# Side-chain choices in a minibinder against integrase

A tryptophan of integrase marks the site studied here, where an arginine-rich strand meets a patch of tyrosine, threonine and proline.

Target sequence: MVKTRLRALRIDGRTYVWTARIGHTVHSDDCRRFVRLRVWGSGKNGQALQADLVSTYEGGPWGYCATDTSYPTPRDVRTVIERAIQRGWDPLTRGGTFLLRTGDPSSAPELADFVIADPQLP

Starting minibinder, 93 residues: QRSYKFYAQLNDLPYGKKRYSAQVKIFGATEAEARRVRENLPETLEAIRKAAIEAAPEALDEEDLTVEIRVKAPDGSTLPVRAYFWEEIEVDQ

Structure prediction before any mutation:
Amino acid sequence: MVKTRLRALRIDGRTYVWTARIGHTVHSDDCRRFVRLRVWGSGKNGQALQADLVSTYEGGPWGYCATDTSYPTPRDVRTVIERAIQRGWDPLTRGGTFLLRTGDPSSAPELADFVIADPQLP
Amino acid sequence: QRSYKFYAQLNDLPYGKKRYSAQVKIFGATEAEARRVRENLPETLEAIRKAAIEAAPEALDEEDLTVEIRVKAPDGSTLPVRAYFWEEIEVDQ
Repeated sequence: MVKTRLRALRIDGRTYVWTARIGHTVHSDDCRRFVRLRVWGSGKNGQALQADLVSTYEGGPWGYCATDTSYPTPRDVRTVIERAIQRGWDPLTRGGTFLLRTGDPSSAPELADFVIADPQLP
Repeated sequence: QRSYKFYAQLNDLPYGKKRYSAQVKIFGATEAEARRVRENLPETLEAIRKAAIEAAPEALDEEDLTVEIRVKAPDGSTLPVRAYFWEEIEVDQ
């Protein structure tokens, strides 16, 4: 038996359902944690929003994944959703995935423990 | 840099007919204080859980789904705990 936890967040009268999957990338001897956020605004057949939240943890040598416990807050998830809509994600679109990429660092969303980035890039 | 020294997930917090989870963080603690919390972790987590259940109505009315909780540690000190709430939905297969 497999149980799947889903979480809900309401923004402007719309309910979003979201999940977070913890991942790690290794670059040489450095391990970097990221959290893959996926969000749906119109059921499982709607276009998923994806944002990869790369941890800014500075343990050291420090980047040891085992001690990094960063995880998005509800405010983080709200911020990601709002930015994605601003960048053209339509939660009513059917199918596929909208990948939210970071823009200009000066306009980056305020996430406490993360930056939105490609976890495969240095 | 991260400003907290302790993180825990609390699941199955009741509120009405719904269940919530809370992520709890202790801010401002020195490394030594955080170590003392871990040494008394079961009692500390129980106190935090009880406080979170009591605080859920206030937190769920906030846009951030967040509340500050003051929890008495076993050593008599007061821990400033921040709790972040969200609704849980479980799906069986």

All structures and effects on binding are computed estimates, untested by experiment. Initially, the binder's fifth strand pairs with the target backbone at Thr4 and Leu6, while binder Trp86 rests against target Trp18, Arg7 and Tyr71 through Pro74. Each step mutates the parent sequence, the best binder design up to that point.

## Y7N, W86F and I89V

Together, Y7N, W86F and I89V are favored by the calculation and carried forward. On the first strand, Asn7 adds hydrogen bonds to target Thr69, which tyrosine only touched. Phe86 retains the tryptophan's partners except Pro72, and Val89 preserves backbone pairing with target Leu6. Binder Gln9 and Glu88 also engage target Arg7. The added polar contacts may explain the gain, but no mutation is isolated.

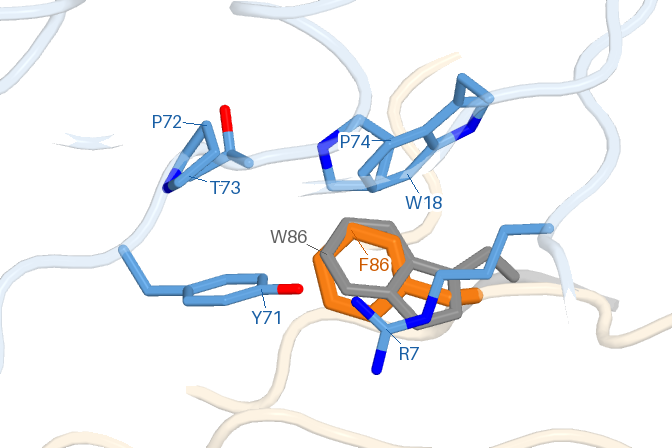
W86F, with the old side chain gray, the new one orange, and target Arg7, Trp18 and Tyr71 through Pro74 blue. Only one of the repeated predictions is pictured each time, with dashes for its possible hydrogen bonds; the text goes by what most predictions agree on, which may be fewer bonds.

## V89M and D92Y

The calculation strongly disfavors V89M with D92Y, finding no reliable bound arrangement. In the parent sequence, Val89 lies against target Leu6 and Ala8, and Asp92 forms a salt bridge with target Lys3. Tyrosine removes that charge, and methionine may support the strand less well than β-branched valine.

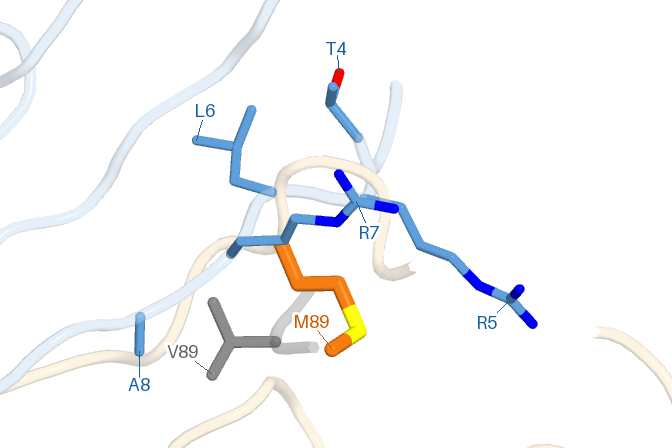
V89M overlaid on the parent pose, beside target Thr4 through Ala8.

## D64N and F85L

D64N with F85L is strongly disfavored, leaving the binder's placement uncertain. Loop residue Asp64 had touched target Arg75, whereas Phe85 only grazed target Pro74. Lost charge attraction or a disturbed binder fold could be responsible.

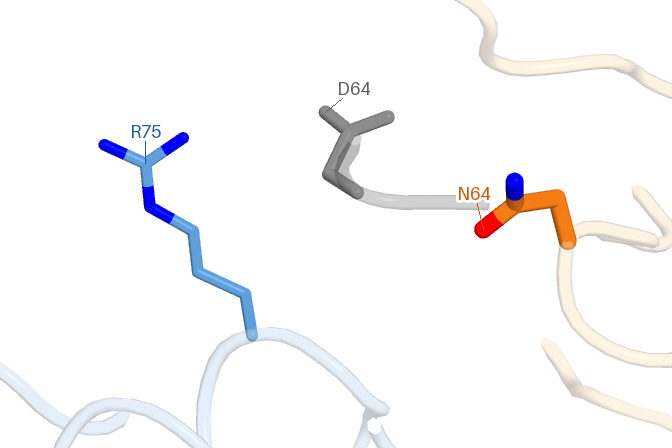
D64N superimposed on the parent pose near target Arg75.

## E31I and E63R

Combining E31I and E63R is heavily disfavored, and no dependable complex emerges. Helical Glu31 scarcely reached the target, while loop residue Glu63 hydrogen-bonded through its backbone to target Arg78. An arginine there may be repelled by that positive neighbor.

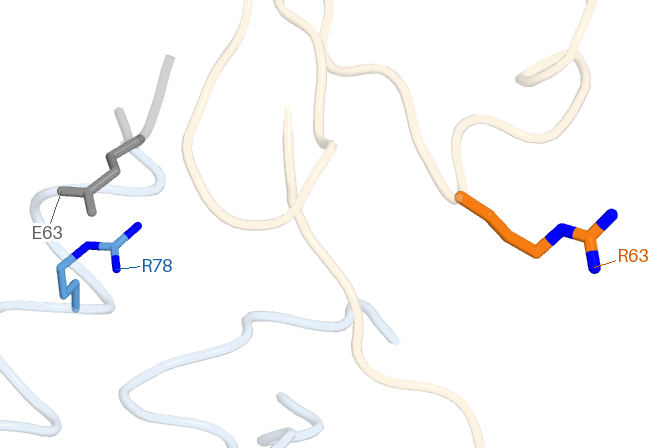
E63R placed on the parent pose beside target Arg78.

## K72E and F86W

The calculation strongly disfavors K72E with F86W and cannot settle on a docking position. Lys72, on the fourth strand, had no stable target contact, while Phe86 occupied the patch around target Trp18. Because the starting design accommodated Trp86, ring size alone is an insufficient explanation, and the charge reversal may contribute.

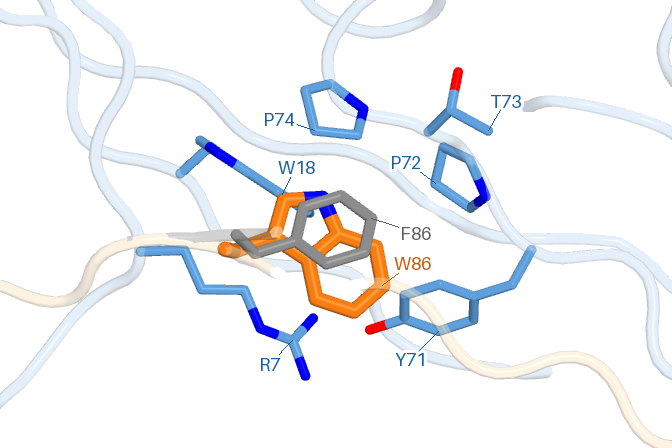
F86W among target Arg7, Trp18 and Tyr71 through Pro74.

## Y84T and E90D

Y84T with E90D is favored, and both fifth-strand mutations enter the parent sequence. Thr84 keeps contact with target Thr73 but releases Pro74. Where Glu90 only brushed the target, Asp90 meets Lys3 and forms a salt bridge with Arg5. The shorter acid may place its charge better, offsetting the loss of binder Asn7's hydrogen bonds and binder Lys5's salt bridge to target Asp113.

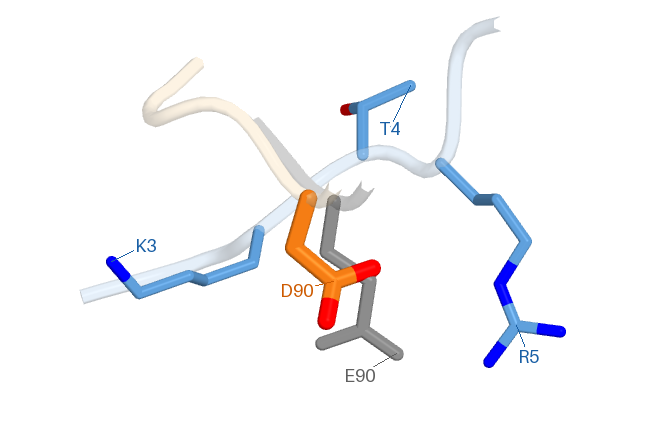
E90D beside target Lys3, Thr4 and Arg5.

## Y4T and F86Y

Y4T and F86Y are strongly disfavored as a pair, yielding no trustworthy binding geometry. First-strand Tyr4 hardly reached target Thr69, whereas Phe86 sat centrally. The added hydroxyl may be costly to bury there, although removing Tyr4 could also unsettle the binder's sheet.

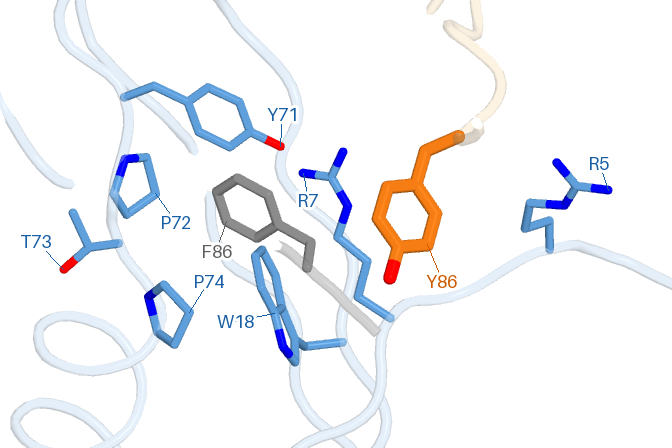
F86Y overlaid on the parent pose among target Arg7, Trp18, Tyr71 and Pro74.

## K25S and E88Y

The step introducing K25S and E88Y is heavily disfavored, with the interface unresolved. Third-strand Lys25 had hydrogen-bonded to the backbone of target Thr69, and Glu88 had bridged target Arg5 and Arg7. Serine probably lacks the reach for the former, and tyrosine lacks the charge for the latter.

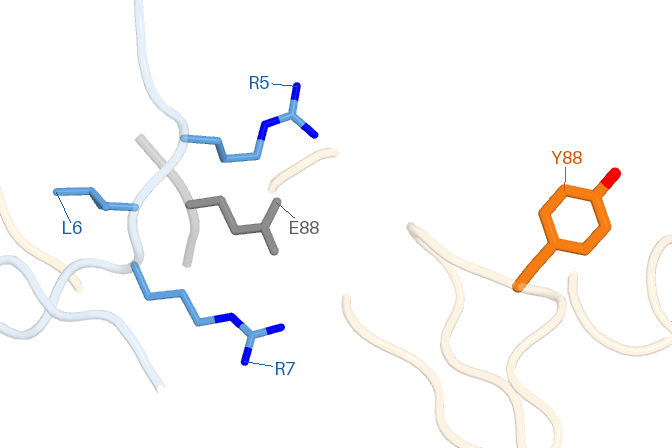
E88Y mapped onto the parent pose beside target Arg5, Leu6 and Arg7.

## F85E and V89M

F85E with V89M is strongly disfavored, and the binder cannot be placed reliably. Phe85 had little contact with target Pro74, while Val89 paired with target Leu6 and touched Ala8. This second setback involving Met89 suggests a poor fit, though both include another mutation.

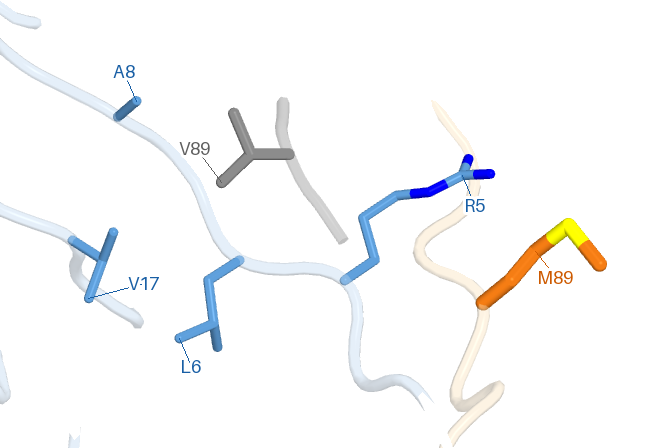
V89M superimposed on the parent pose near target Arg5, Leu6, Ala8 and Val17.

## D61N, F86W and V89I

The calculation heavily disfavors D61N, F86W and V89I together, producing no convincing complex. Helical Asp61 had no lasting target contact. The other mutations enlarge the side chains facing target Trp18 and Ala8, but both restore starting residues, so any crowding would depend on the surrounding sequence.

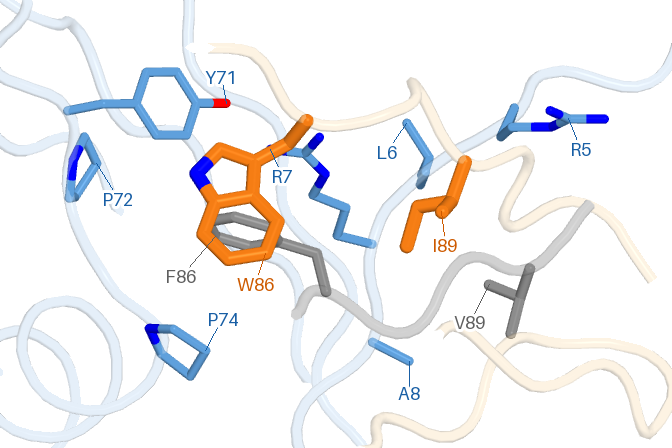
F86W and V89I laid onto the parent pose near target Arg5 through Ala8, Tyr71, Pro72 and Pro74.

## Q23Y, D64M and D90N

Q23Y, D64M and D90N are jointly disfavored by a wide margin, with no clear binding mode. Gln23 had rested on target Tyr71, Asp64 on target Arg75, and Asp90 had bridged to target Arg5. Removing two acids plausibly weakens the predicted attraction to this basic surface.

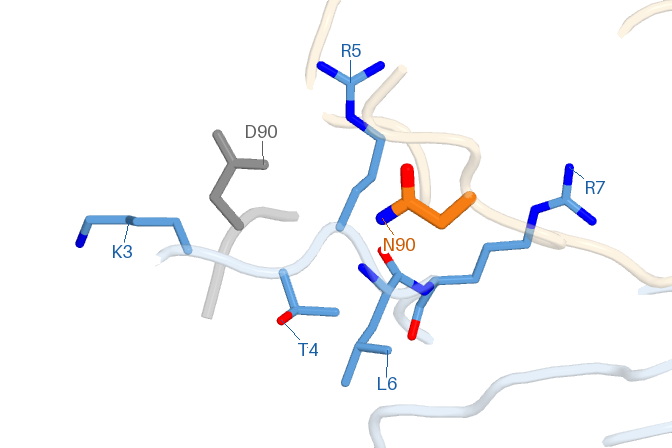
D90N overlaid on the parent pose along target Lys3 through Arg7.

## T84S and V89L

T84S with V89L is strongly disfavored, leaving the bound arrangement undetermined. Thr84 had contacted target Thr73, and Val89 target Leu6 and Ala8. Both mutations remove β-branching, which may help keep the fifth strand extended for pairing.

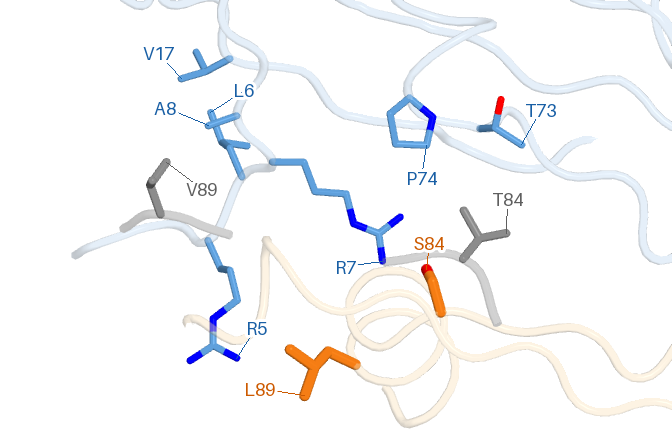
V89L and T84S placed on the parent pose near target Leu6, Ala8, Val17, Thr73 and Pro74.

## S21D, D64W and E88I

The calculation strongly disfavors S21D, D64W and E88I, although it still models a complex. Asp21 converts a hydrogen bond with target Arg7 into a salt bridge, but Ile88 loses the bridges to Arg5 and Arg7, merely touching Arg5. Trp64 contacts target Pro74 and Arg78 instead of Arg75, and binder Leu65 leaves Pro74. The lost charges and altered loop contacts probably outweigh the new bridge.

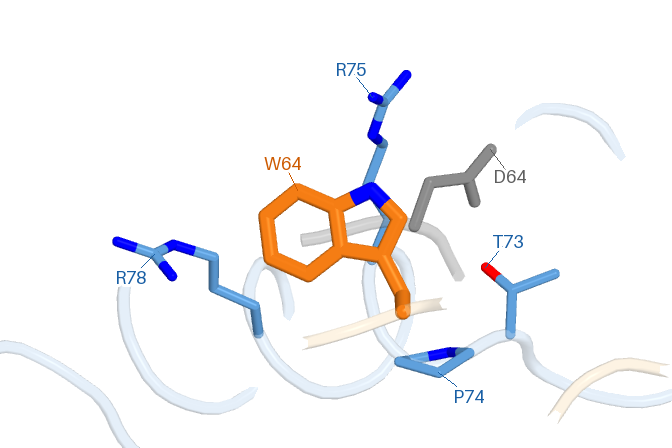
D64W beside target Thr73, Pro74, Arg75 and Arg78.

## L65K and S77Q

L65K with S77Q is favored and becomes the parent sequence. Lys65 lies against target Pro74 as leucine did, presumably using its hydrocarbon stem, and position 77 still has no persistent target contact. The benefit may be indirect: binder Lys25 gains a hydrogen bond to target Thr69, while binder Glu63 and Asp64 settle against target Arg75 and Thr73, respectively.

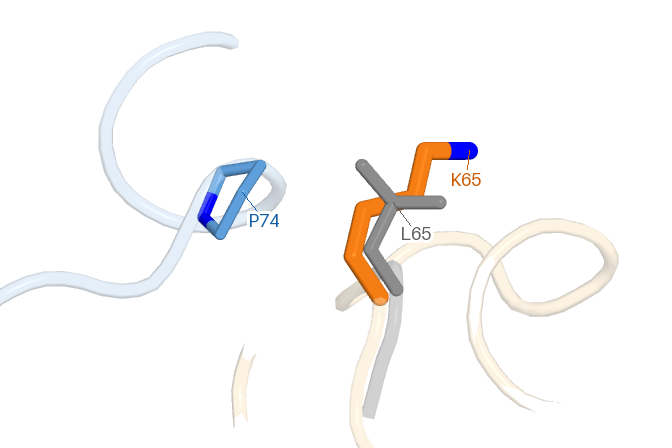
L65K next to target Pro74.

## K25R and K50S

K25R with K50S is disfavored by the calculation. Arg25 touches target Thr69 but loses lysine's hydrogen bonds, while helical position 50 makes no steady contact either way. Binder Asp64 also leaves target Thr73 and Arg75. New hydrogen bonds from binder Asn7 to target Arg33 and Thr69 apparently do not compensate.

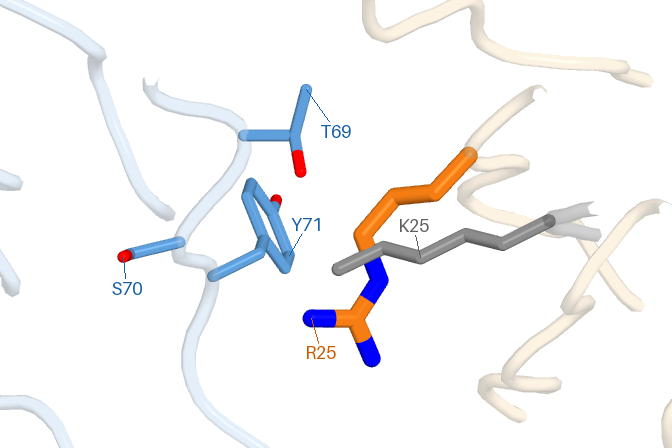
K25R beside target Thr69, Ser70 and Tyr71.

## K25R and E63D

Pairing K25R with E63D is disfavored, so the parent sequence stands. Asp63 keeps the salt bridge to target Arg75, adding a backbone hydrogen bond there and a bridge to Arg78. However, binder Asp64 and Lys65 lose their packing, and Arg25 again forfeits the hydrogen bonds to target Thr69. The repetition implicates K25R without isolating it.

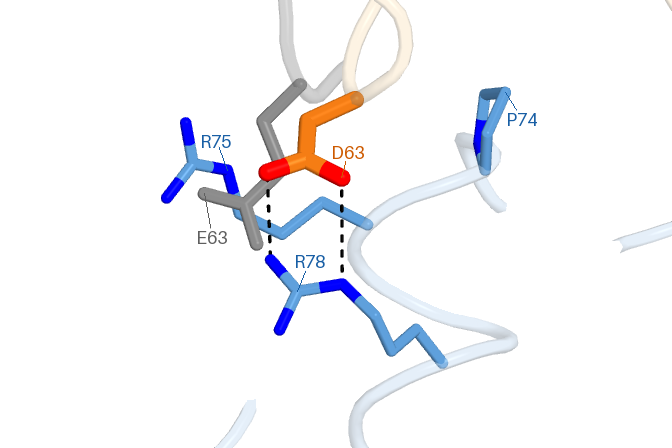
E63D near target Pro74, Arg75 and Arg78.

## The resulting design

The best design carries Y7N, L65K, S77Q, Y84T, W86F, I89V and E90D. It is strongly favored over the start, and its interface is confidently predicted.

Final sequence: QRSYKFNAQLNDLPYGKKRYSAQVKIFGATEAEARRVRENLPETLEAIRKAAIEAAPEALDEEDKTVEIRVKAPDGQTLPVRATFFEEVDVDQ

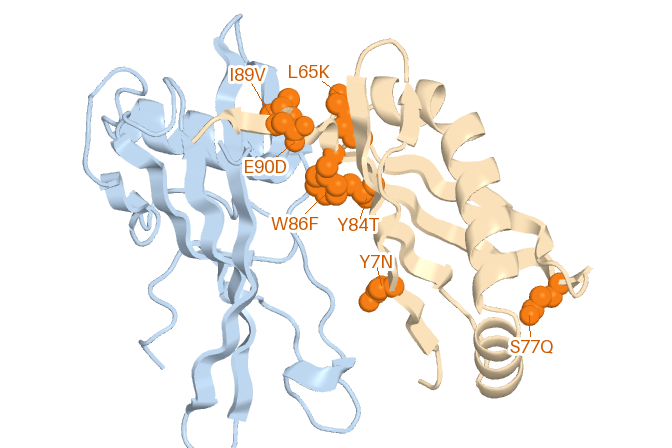
The final complex, with the target pale blue, the binder pale orange and side chains that differ from the start as orange spheres.

## What the target asks of a binder

The predictions favor a binder strand that pairs with the target backbone at Thr4, Leu6 and Ala8. Along it, Phe86 covers the target's Trp18 patch, compact β-branched Val89 faces Ala8, and acids at 87, 88, 90 and 92 meet the target's Lys3, Arg5, Arg7 and Arg10. Additional support comes from binder acids at 63 and 64 beside target Arg75, and from binder Lys25 hydrogen-bonding to target Thr69.

Disfavored designs include those that remove these acids, replace Phe86 with tyrosine or tryptophan, enlarge Val89, or exchange Lys25 for serine or arginine. Because every step combines mutations, these preferences remain inferences, but together they point to a compact nonpolar center on a paired strand, flanked by negative charge.